# Redesigning a minibinder against an OmpH family protein

Our target is an OmpH family outer membrane protein from a Bacteroidota bacterium.

Target sequence: MKTMAKALFLLLVLAAAATAKEAKIGIIVSSRILEEYPEAQDAQRTLSDEIQEWQRQAQEKQDELQSLSDELNQQAMMFYSEEKKAEKQDEFQRKLAEYRDFQNQIETRAMQRNQELFQPINDKIQKVIDKIAAEEGFDLILDAVGTNIAYADPSLDITDLVLEELKKQ

Starting binder: DEERRREAIFFYFMFISFQLSNALQKAAERSPNPEEAKREIREVLREMFRELLRLNESGGGNEREYQHVLSRYARRLARLVREMQ

Here is the predicted structure of the unmutated complex.
């Protein structure tokens, strides 16, 4: 009786183990995808060029402010009429307001361009990830960048597979 | 080289900020007042972008500096999202 009960229990455990679902886990390195995917490289170049141009324009406005500030602090200022001094101070305040408005515009535009440039890239990457997950049977795919992964078997890394599929598009 | 490396670091953190923005905007859709939630999130993200742009302009920040900015704003944004629930 005890021997048959042990045999039945062992068979039930083996049957349960045989039906246990394995979780298939993959890992991607999103920084590598961004570095090696041509459309992402194009977006990087576009964003960098636009930000550099905006920063150049901001520098021009700052140089104008610095020039006015220097004039307002020069010893020659003591020879200006009170009307002339007021005109220069008003000009400085107008230019300062223009600079602040331009800086706010840069921040808003940078957010907008970041969204516009990355949205189609993210959509394509996500589609490829979803396709690979379905085809290869992945239950979870983790992004190793920005995640504290203490260890992962290199065989879990599917970054090259994602890149290969992206380049077919 | 050094300039290319700094640009790559900046570009990567701009992409992370894009991912964060998307996740938070989607979370805002579930708020009782989605338009107000989106507006509040956008203002905090604008502050974050200002700091990212400042690091880039000052000769390019290192990875730790960018990560510190994102971590600080991610905690603020997480708190904001909880308060909108």
């Amino acid at each position: 009786m005890k021997t048959m009960a042990k045999a039945l229990f062992l068979l039930l455990v083996l049957a349960a183990a045989a039906t246990a679902k394995e979780a298939k886990i993959g890992i991607i390195v999103s920084s590598r995808i961004l570095e090696e995917y041509p459309e992402a490289q194009d977006a990087q170049r576009t964003l960098s060029d636009e930000i550099q141009e905006w920063q150049r324009q901001a520098q021009e406005k700052q140089d104008e402010l610095q020039s006015l500030s220097d004039e307002l602090n020069q010893q020659a200022m003591m020879f200006y009429s009170e009307e002339k001094k007021a005109e220069k101070q008003d000009e400085f305040q107008r230019k300062l307001a223009e600079y602040r408005d331009f800086q706010n515009q840069i921040e808003t535009r940078a957010m907008q361009r970041n969204q516009e440039l990355f949205q189609p890239i993210n959509d394509k990457i996500q589609k490829v990830i979803d396709k690979i997950a379905a085809e290869e049977g992945f239950d979870l795919i983790l992004d190793a960048v920005g995640t504290n992964i203490a260890y992962a078997d290199p065989s879990l890394d599917i970054t090259d597979l994602v890149l290969e599929e992206l380049k077919k598009q | 080289d050094e300039e290319r490396r700094r640009e790559a670091i900046f570009f990567y953190f701009m992409f992370i900020s894009f991912q964060l923005s998307n996740a938070l905007q989607k979370a805002a859709e579930r708020s009782p007042n989605p338009e107000e939630a989106k507006r509040e999130i956008r203002e905090v993200l604008r502050e974050m972008f200002r700091e990212l742009l400042r690091l880039n302009e000052s000769g390019g920040g290192n990875e730790r500096e960018y990560q510190h900015v994102l971590s600080r704003y991610a905690r603020r944004l997480a708190r904001l999202v909880r308060e909108m629930q």

Every structure and binding effect here is a model prediction, and experiments might show otherwise.

## Leucine 45 to serine

We begin in the binder's second helix, where Leu45 only grazes the target's Met111. Basically, serine pushes predicted binding far downward, and the starting design remains our reference.

The mutant has no reliable placement on the target. So faint a contact hardly explains that, but perhaps leucine also supports the binder's own fold.

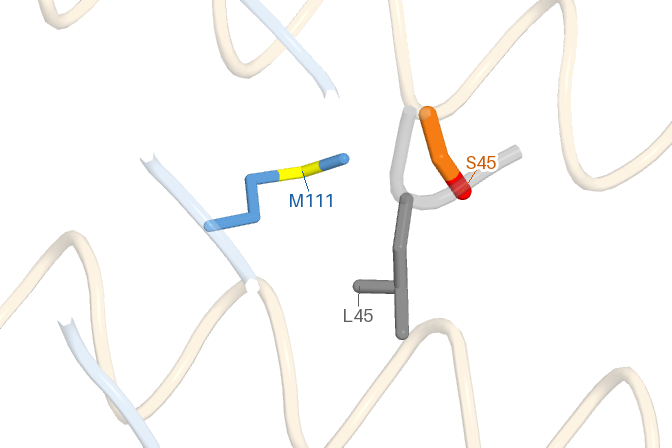
Leucine 45 to serine near target Met111, with the old side chain gray, the new one orange and target residues blue. The close-ups each come from a single predicted structure, whose polar contacts are dashed; the text goes by what most predictions agree on, which may be fewer bonds.

## Tyrosine 12 to asparagine

In the first helix, Tyr12 rests against the target's Ser31, Leu34 and Val145. Versus the reference, the asparagine mutant is probably the stronger binder, so we carry it forward.

Asn12 keeps only Ser31, and binder Leu53 loses touch with target Glu107. The contacts don't explain the gain, though a small polar group may fit here more comfortably than a ring.

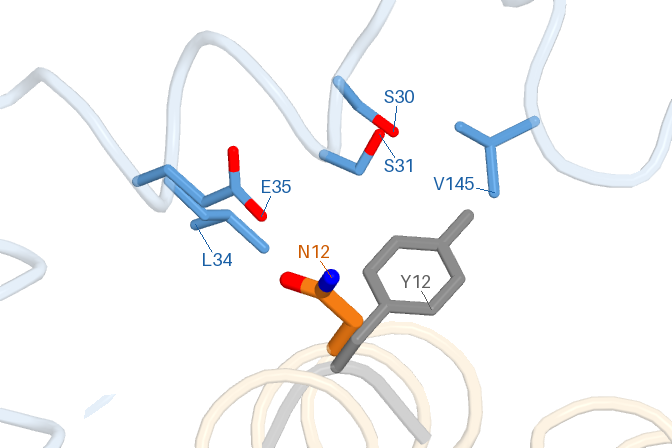
Tyrosine 12 to asparagine, with target Ser31, Leu34 and Val145.

## Phenylalanine 18 to tyrosine

Further along that helix, Phe18 lies against target Gln115, Phe118, Gln119 and Asn122. Tyrosine yields a binder predicted to grip less firmly than the reference, and we leave it behind.

The ring keeps its neighbors, but the hydroxyl gains no hydrogen bond, so it may be shedding water without compensation. Binder Leu45 and Arg46 also lose some packing.

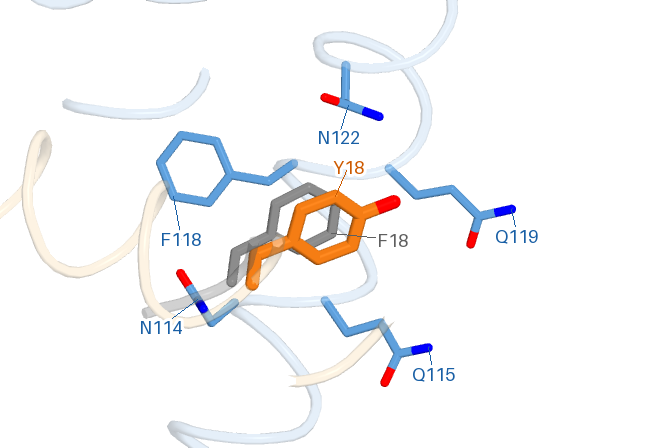
Phenylalanine 18 to tyrosine, with target Gln115, Phe118, Gln119 and Asn122.

## Phenylalanine 11 to tryptophan and phenylalanine 15 to methionine

Both swaps are in the first helix. Phe11 meets the target's Ala43, Gln44, Leu47 and Phe118, while Phe15 meets its Leu34 and Phe118. Predicted binding strength seems far lower than for the reference, which stays.

No convincing complex emerges. Tryptophan might crowd its site, or methionine might miss the ring's flat packing surface; we cannot separate the two.

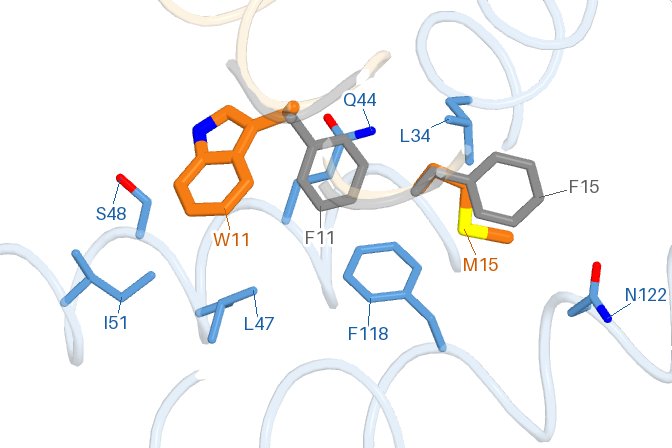
Phenylalanine 11 to tryptophan and phenylalanine 15 to methionine, with target Leu34, Gln44, Leu47 and Phe118.

## Phenylalanine 11 to tyrosine

Now Phe11 changes alone, gaining a hydroxyl on the ring that touches target Ala43, Gln44, Leu47 and Phe118. The predicted outcome for target engagement is a large loss, so phenylalanine stays.

The mutant's position on the target is uncertain. This partly greasy site may have trouble accommodating a longer, more polar ring.

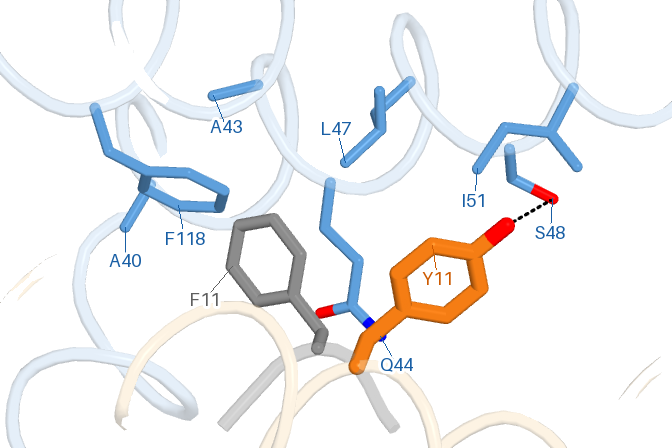
Phenylalanine 11 to tyrosine, with target Ala43, Gln44, Leu47 and Phe118.

## Glutamate 7 to aspartate and arginine 46 to glutamate

Glu7, in the first helix, just brushes target Gln44. Arg46, in the second, packs against target Glu107 and Met111. With these swaps introduced, predicted affinity falls sharply, and we keep neither.

There is no dependable binding arrangement to inspect. A negative charge beside the target's Glu107 is the natural suspect, although the aspartate could contribute.

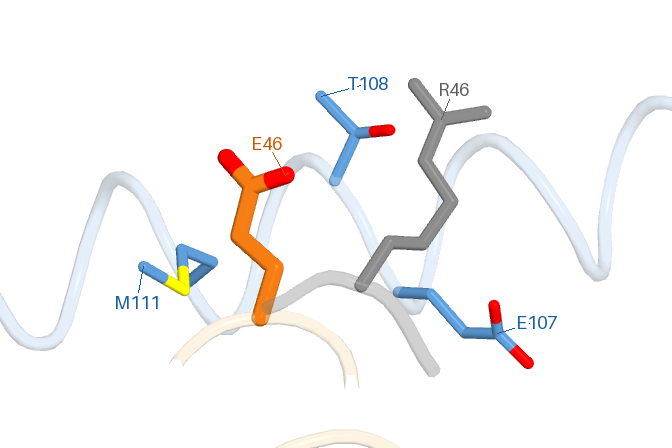
Arginine 46 to glutamate, with target Glu107 and Met111.

## Phenylalanine 10 to histidine

Phe10, in the first helix, leans on the target's Ile51. Basically, histidine pushes predicted binding steeply downward, leaving the reference unchanged.

This mutant finds no well-defined fit. Isoleucine offers only hydrocarbon, which a smaller, polar ring probably covers poorly.

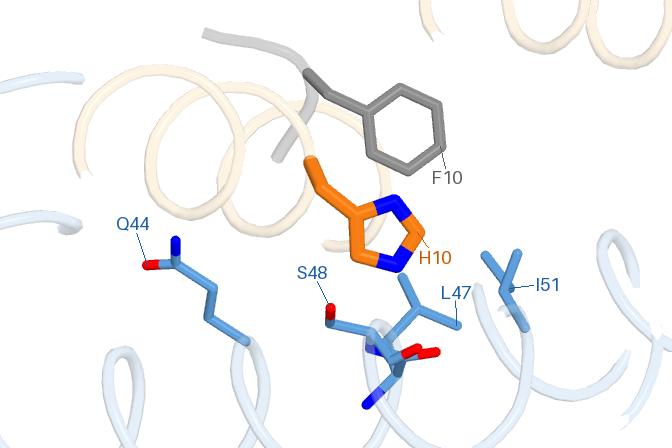
Phenylalanine 10 to histidine, laid onto the earlier design's pose, with target Leu47 and Ile51.

## Methionine 14 to histidine

One turn along, Met14 touches target Leu47 and Asn114, with a backbone hydrogen bond to the latter. Versus the reference, the histidine mutant is probably much the weaker binder, and we drop it.

Again the complex is poorly defined. Methionine is flexible and nonpolar, and may settle where a rigid, polar ring cannot.

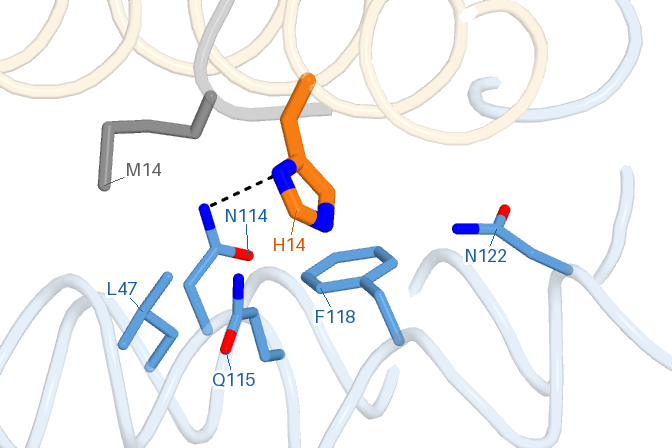
Methionine 14 to histidine, with target Leu47 and Asn114.

## Phenylalanine 15 to tyrosine and phenylalanine 49 to methionine

Phe15 sits against target Leu34 and Phe118; on the second helix, Phe49 sits against target Ala110, Met111 and Asn114. These swaps yield a binder predicted to grip more firmly, and it becomes our reference.

Tyr15 keeps the ring's packing and adds a hydrogen bond to target Asn122. Met49 trades Asn114 for Glu107. Elsewhere, binder Glu7 and Phe11 pick up target Ser48, while Phe11 leaves Ala43 and Phe118, and binder Met14 leaves Leu47. A hydroxyl with a partner is an appealing explanation, but neither swap is tested alone.

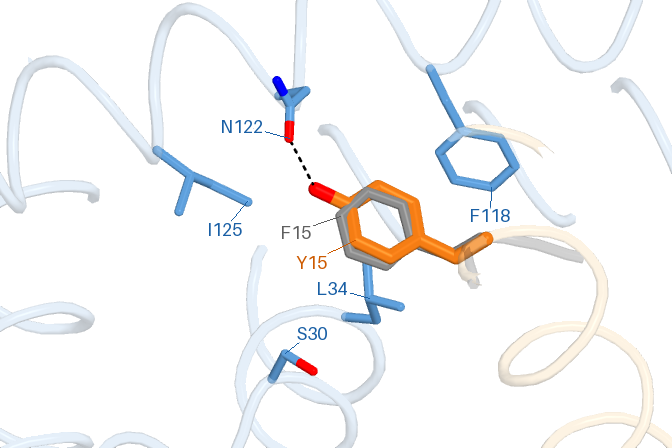
Phenylalanine 15 to tyrosine, with target Leu34, Phe118 and Asn122.

## Serine 17 to asparagine

Ser17, in the first helix, now makes only glancing contact with target Asn114. Predicted binding strength with asparagine seems higher than for the reference, so we adopt it.

Asn17 lightly touches target Met111 and Asn114, and binder Ala8 gains contact with target Glu35. The binder may seat itself a little differently, but these contacts give no clear reason.

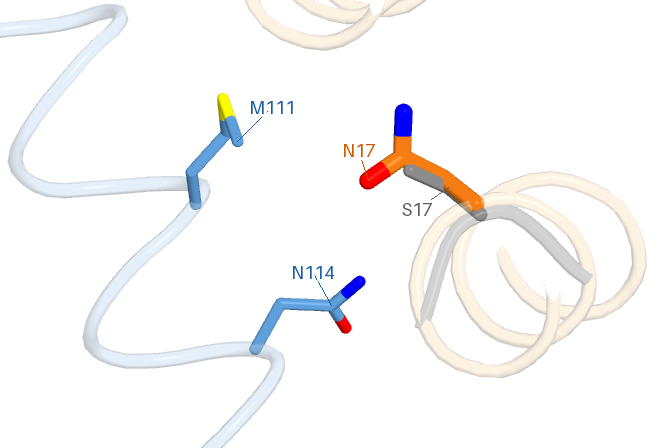
Serine 17 to asparagine, with target Met111 and Asn114.

## Phenylalanine 11 to tyrosine, revisited

In the current reference, Phe11 packs against target Gln44, Leu47 and Ser48. The predicted outcome of tyrosine in this setting is a loss, and we retain phenylalanine.

Tyr11 keeps that packing and hydrogen bonds to Ser48, including its backbone, but binder Glu7 loses its own bond to that serine. Notice that new hydrogen bonds need not pay off. In both settings, the hydroxyl may cost more to accommodate than it returns.

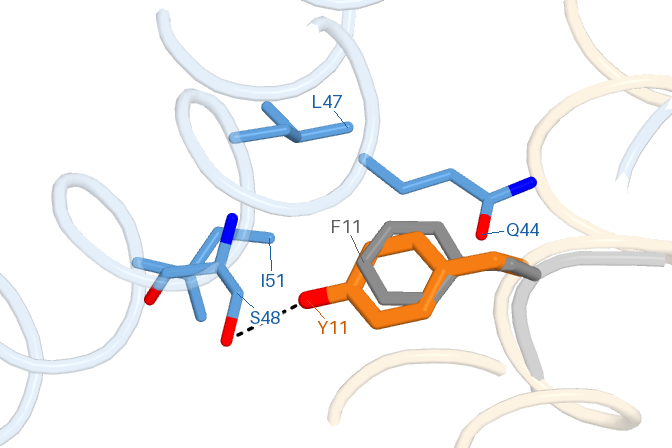
Phenylalanine 11 to tyrosine, with target Gln44, Leu47 and Ser48.

## Phenylalanine 10 to isoleucine

We return to the binder's Phe10, still resting on target Ile51. With isoleucine introduced, computed affinity falls a long way, so the reference stands.

Ile10 holds no lasting contact with the target, and packing shifts along the first helix. Taken with histidine, this suggests the position needs both reach and a nonpolar surface.

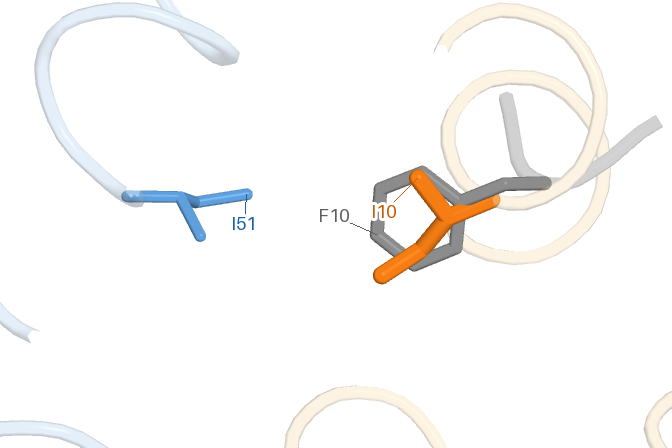
Phenylalanine 10 to isoleucine, with target Ile51.

## Methionine 14 to glutamine and glutamate 57 to alanine

Met14 packs on target Asn114 and keeps its backbone hydrogen bond there. Glu57, in the second helix, touches target Gln55. Basically, this pair pushes predicted binding far downward, and we discard it.

Gln14 adds a hydrogen bond to Asn114 and reaches target Leu47 and Phe118, while Ala57 scarcely reaches Gln55. Binder Glu7 and Phe11 lose target Ser48. Polarity at position 14 may be costly, as histidine suggested, but either swap could be responsible.

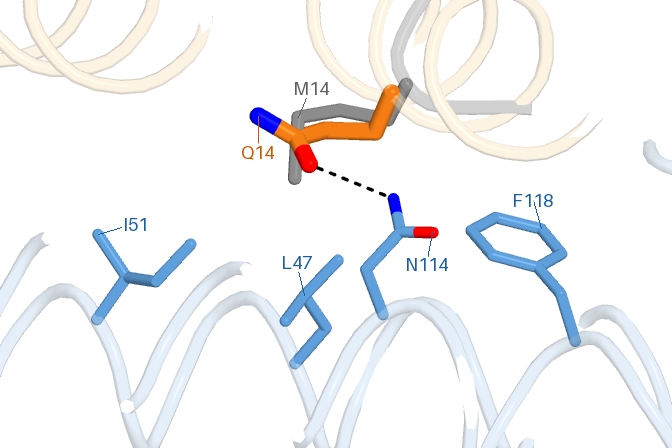
Methionine 14 to glutamine, with target Leu47, Asn114 and Phe118.

## Glutamate 7 to arginine

Here we reverse the charge of binder Glu7, which hydrogen bonds to target Ser48. Versus the reference, the mutant is probably about as good a binder, and glutamate stays.

Arg7 only skims Ser48, so that hydrogen bond seems dispensable. This tolerance hints, without proving it, that position 46 drove the earlier loss with aspartate 7.

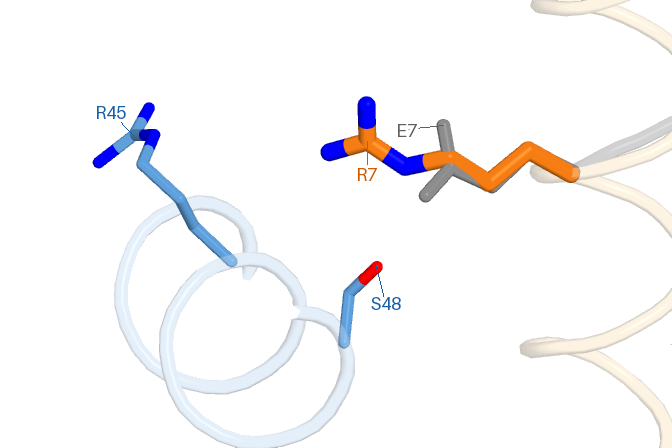
Glutamate 7 to arginine, with target Arg45 and Ser48.

## Arginine 50 to tyrosine

Arg50, in the second helix, packs against target Glu107 and forms a salt bridge with it. Tyrosine yields a binder predicted to grip less firmly, so we keep arginine.

Tyr50 preserves the packing but cannot supply the positive charge, which likely explains the loss.

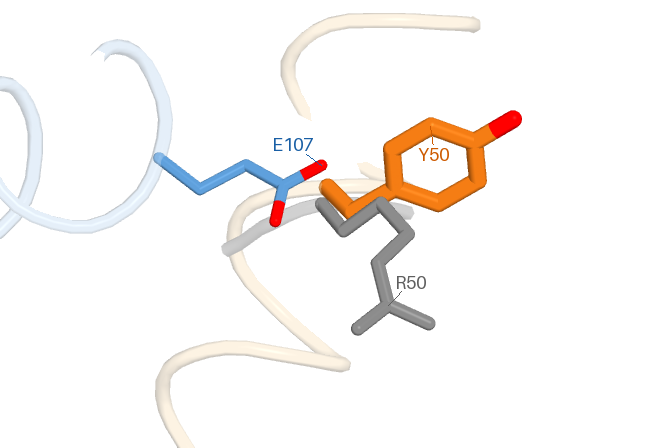
Arginine 50 to tyrosine, with target Glu107.

## What this target wants

Our best design carries tyrosine 12 to asparagine, phenylalanine 15 to tyrosine, serine 17 to asparagine and phenylalanine 49 to methionine. It is predicted to bind far better than the start, with a confidently modelled interface.

Final binder: DEERRREAIFFNFMYINFQLSNALQKAAERSPNPEEAKREIREVLREMMRELLRLNESGGGNEREYQHVLSRYARRLARLVREMQ

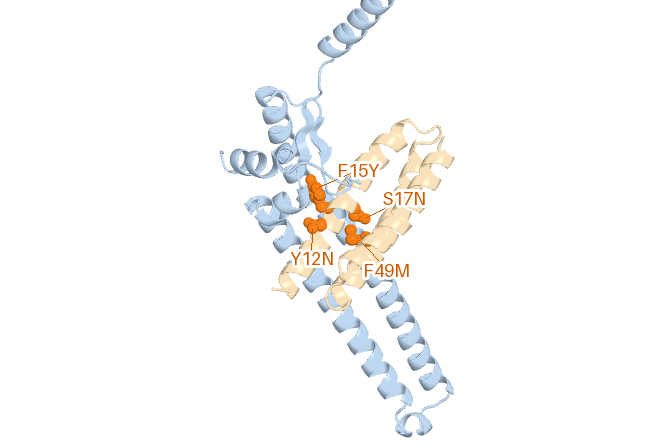
The final complex, with the target pale blue, the binder pale orange and side chains that differ from the start as orange spheres.

On the binder's first helix, the predictions favor phenylalanine at 10 against target Ile51, at 11 against Gln44, Leu47 and Ser48, and at 18 against Phe118 and its neighbors. They favor flexible, nonpolar methionine at 14 and asparagine at 12 and 17. Tyrosine at 15, reaching target Asn122, is favored in combination with methionine at 49. Position 7 accepts glutamate or arginine.

On the second helix, they favor keeping leucine at 45 beside target Met111, and arginines at 46 and 50 to pair with target Glu107, with the clearer evidence for 50.

The predictions argue against hydroxyls on rings 11 and 18, smaller side chains at 10, polar replacements at 14 and 45, and giving up positive charge near the target's Glu107.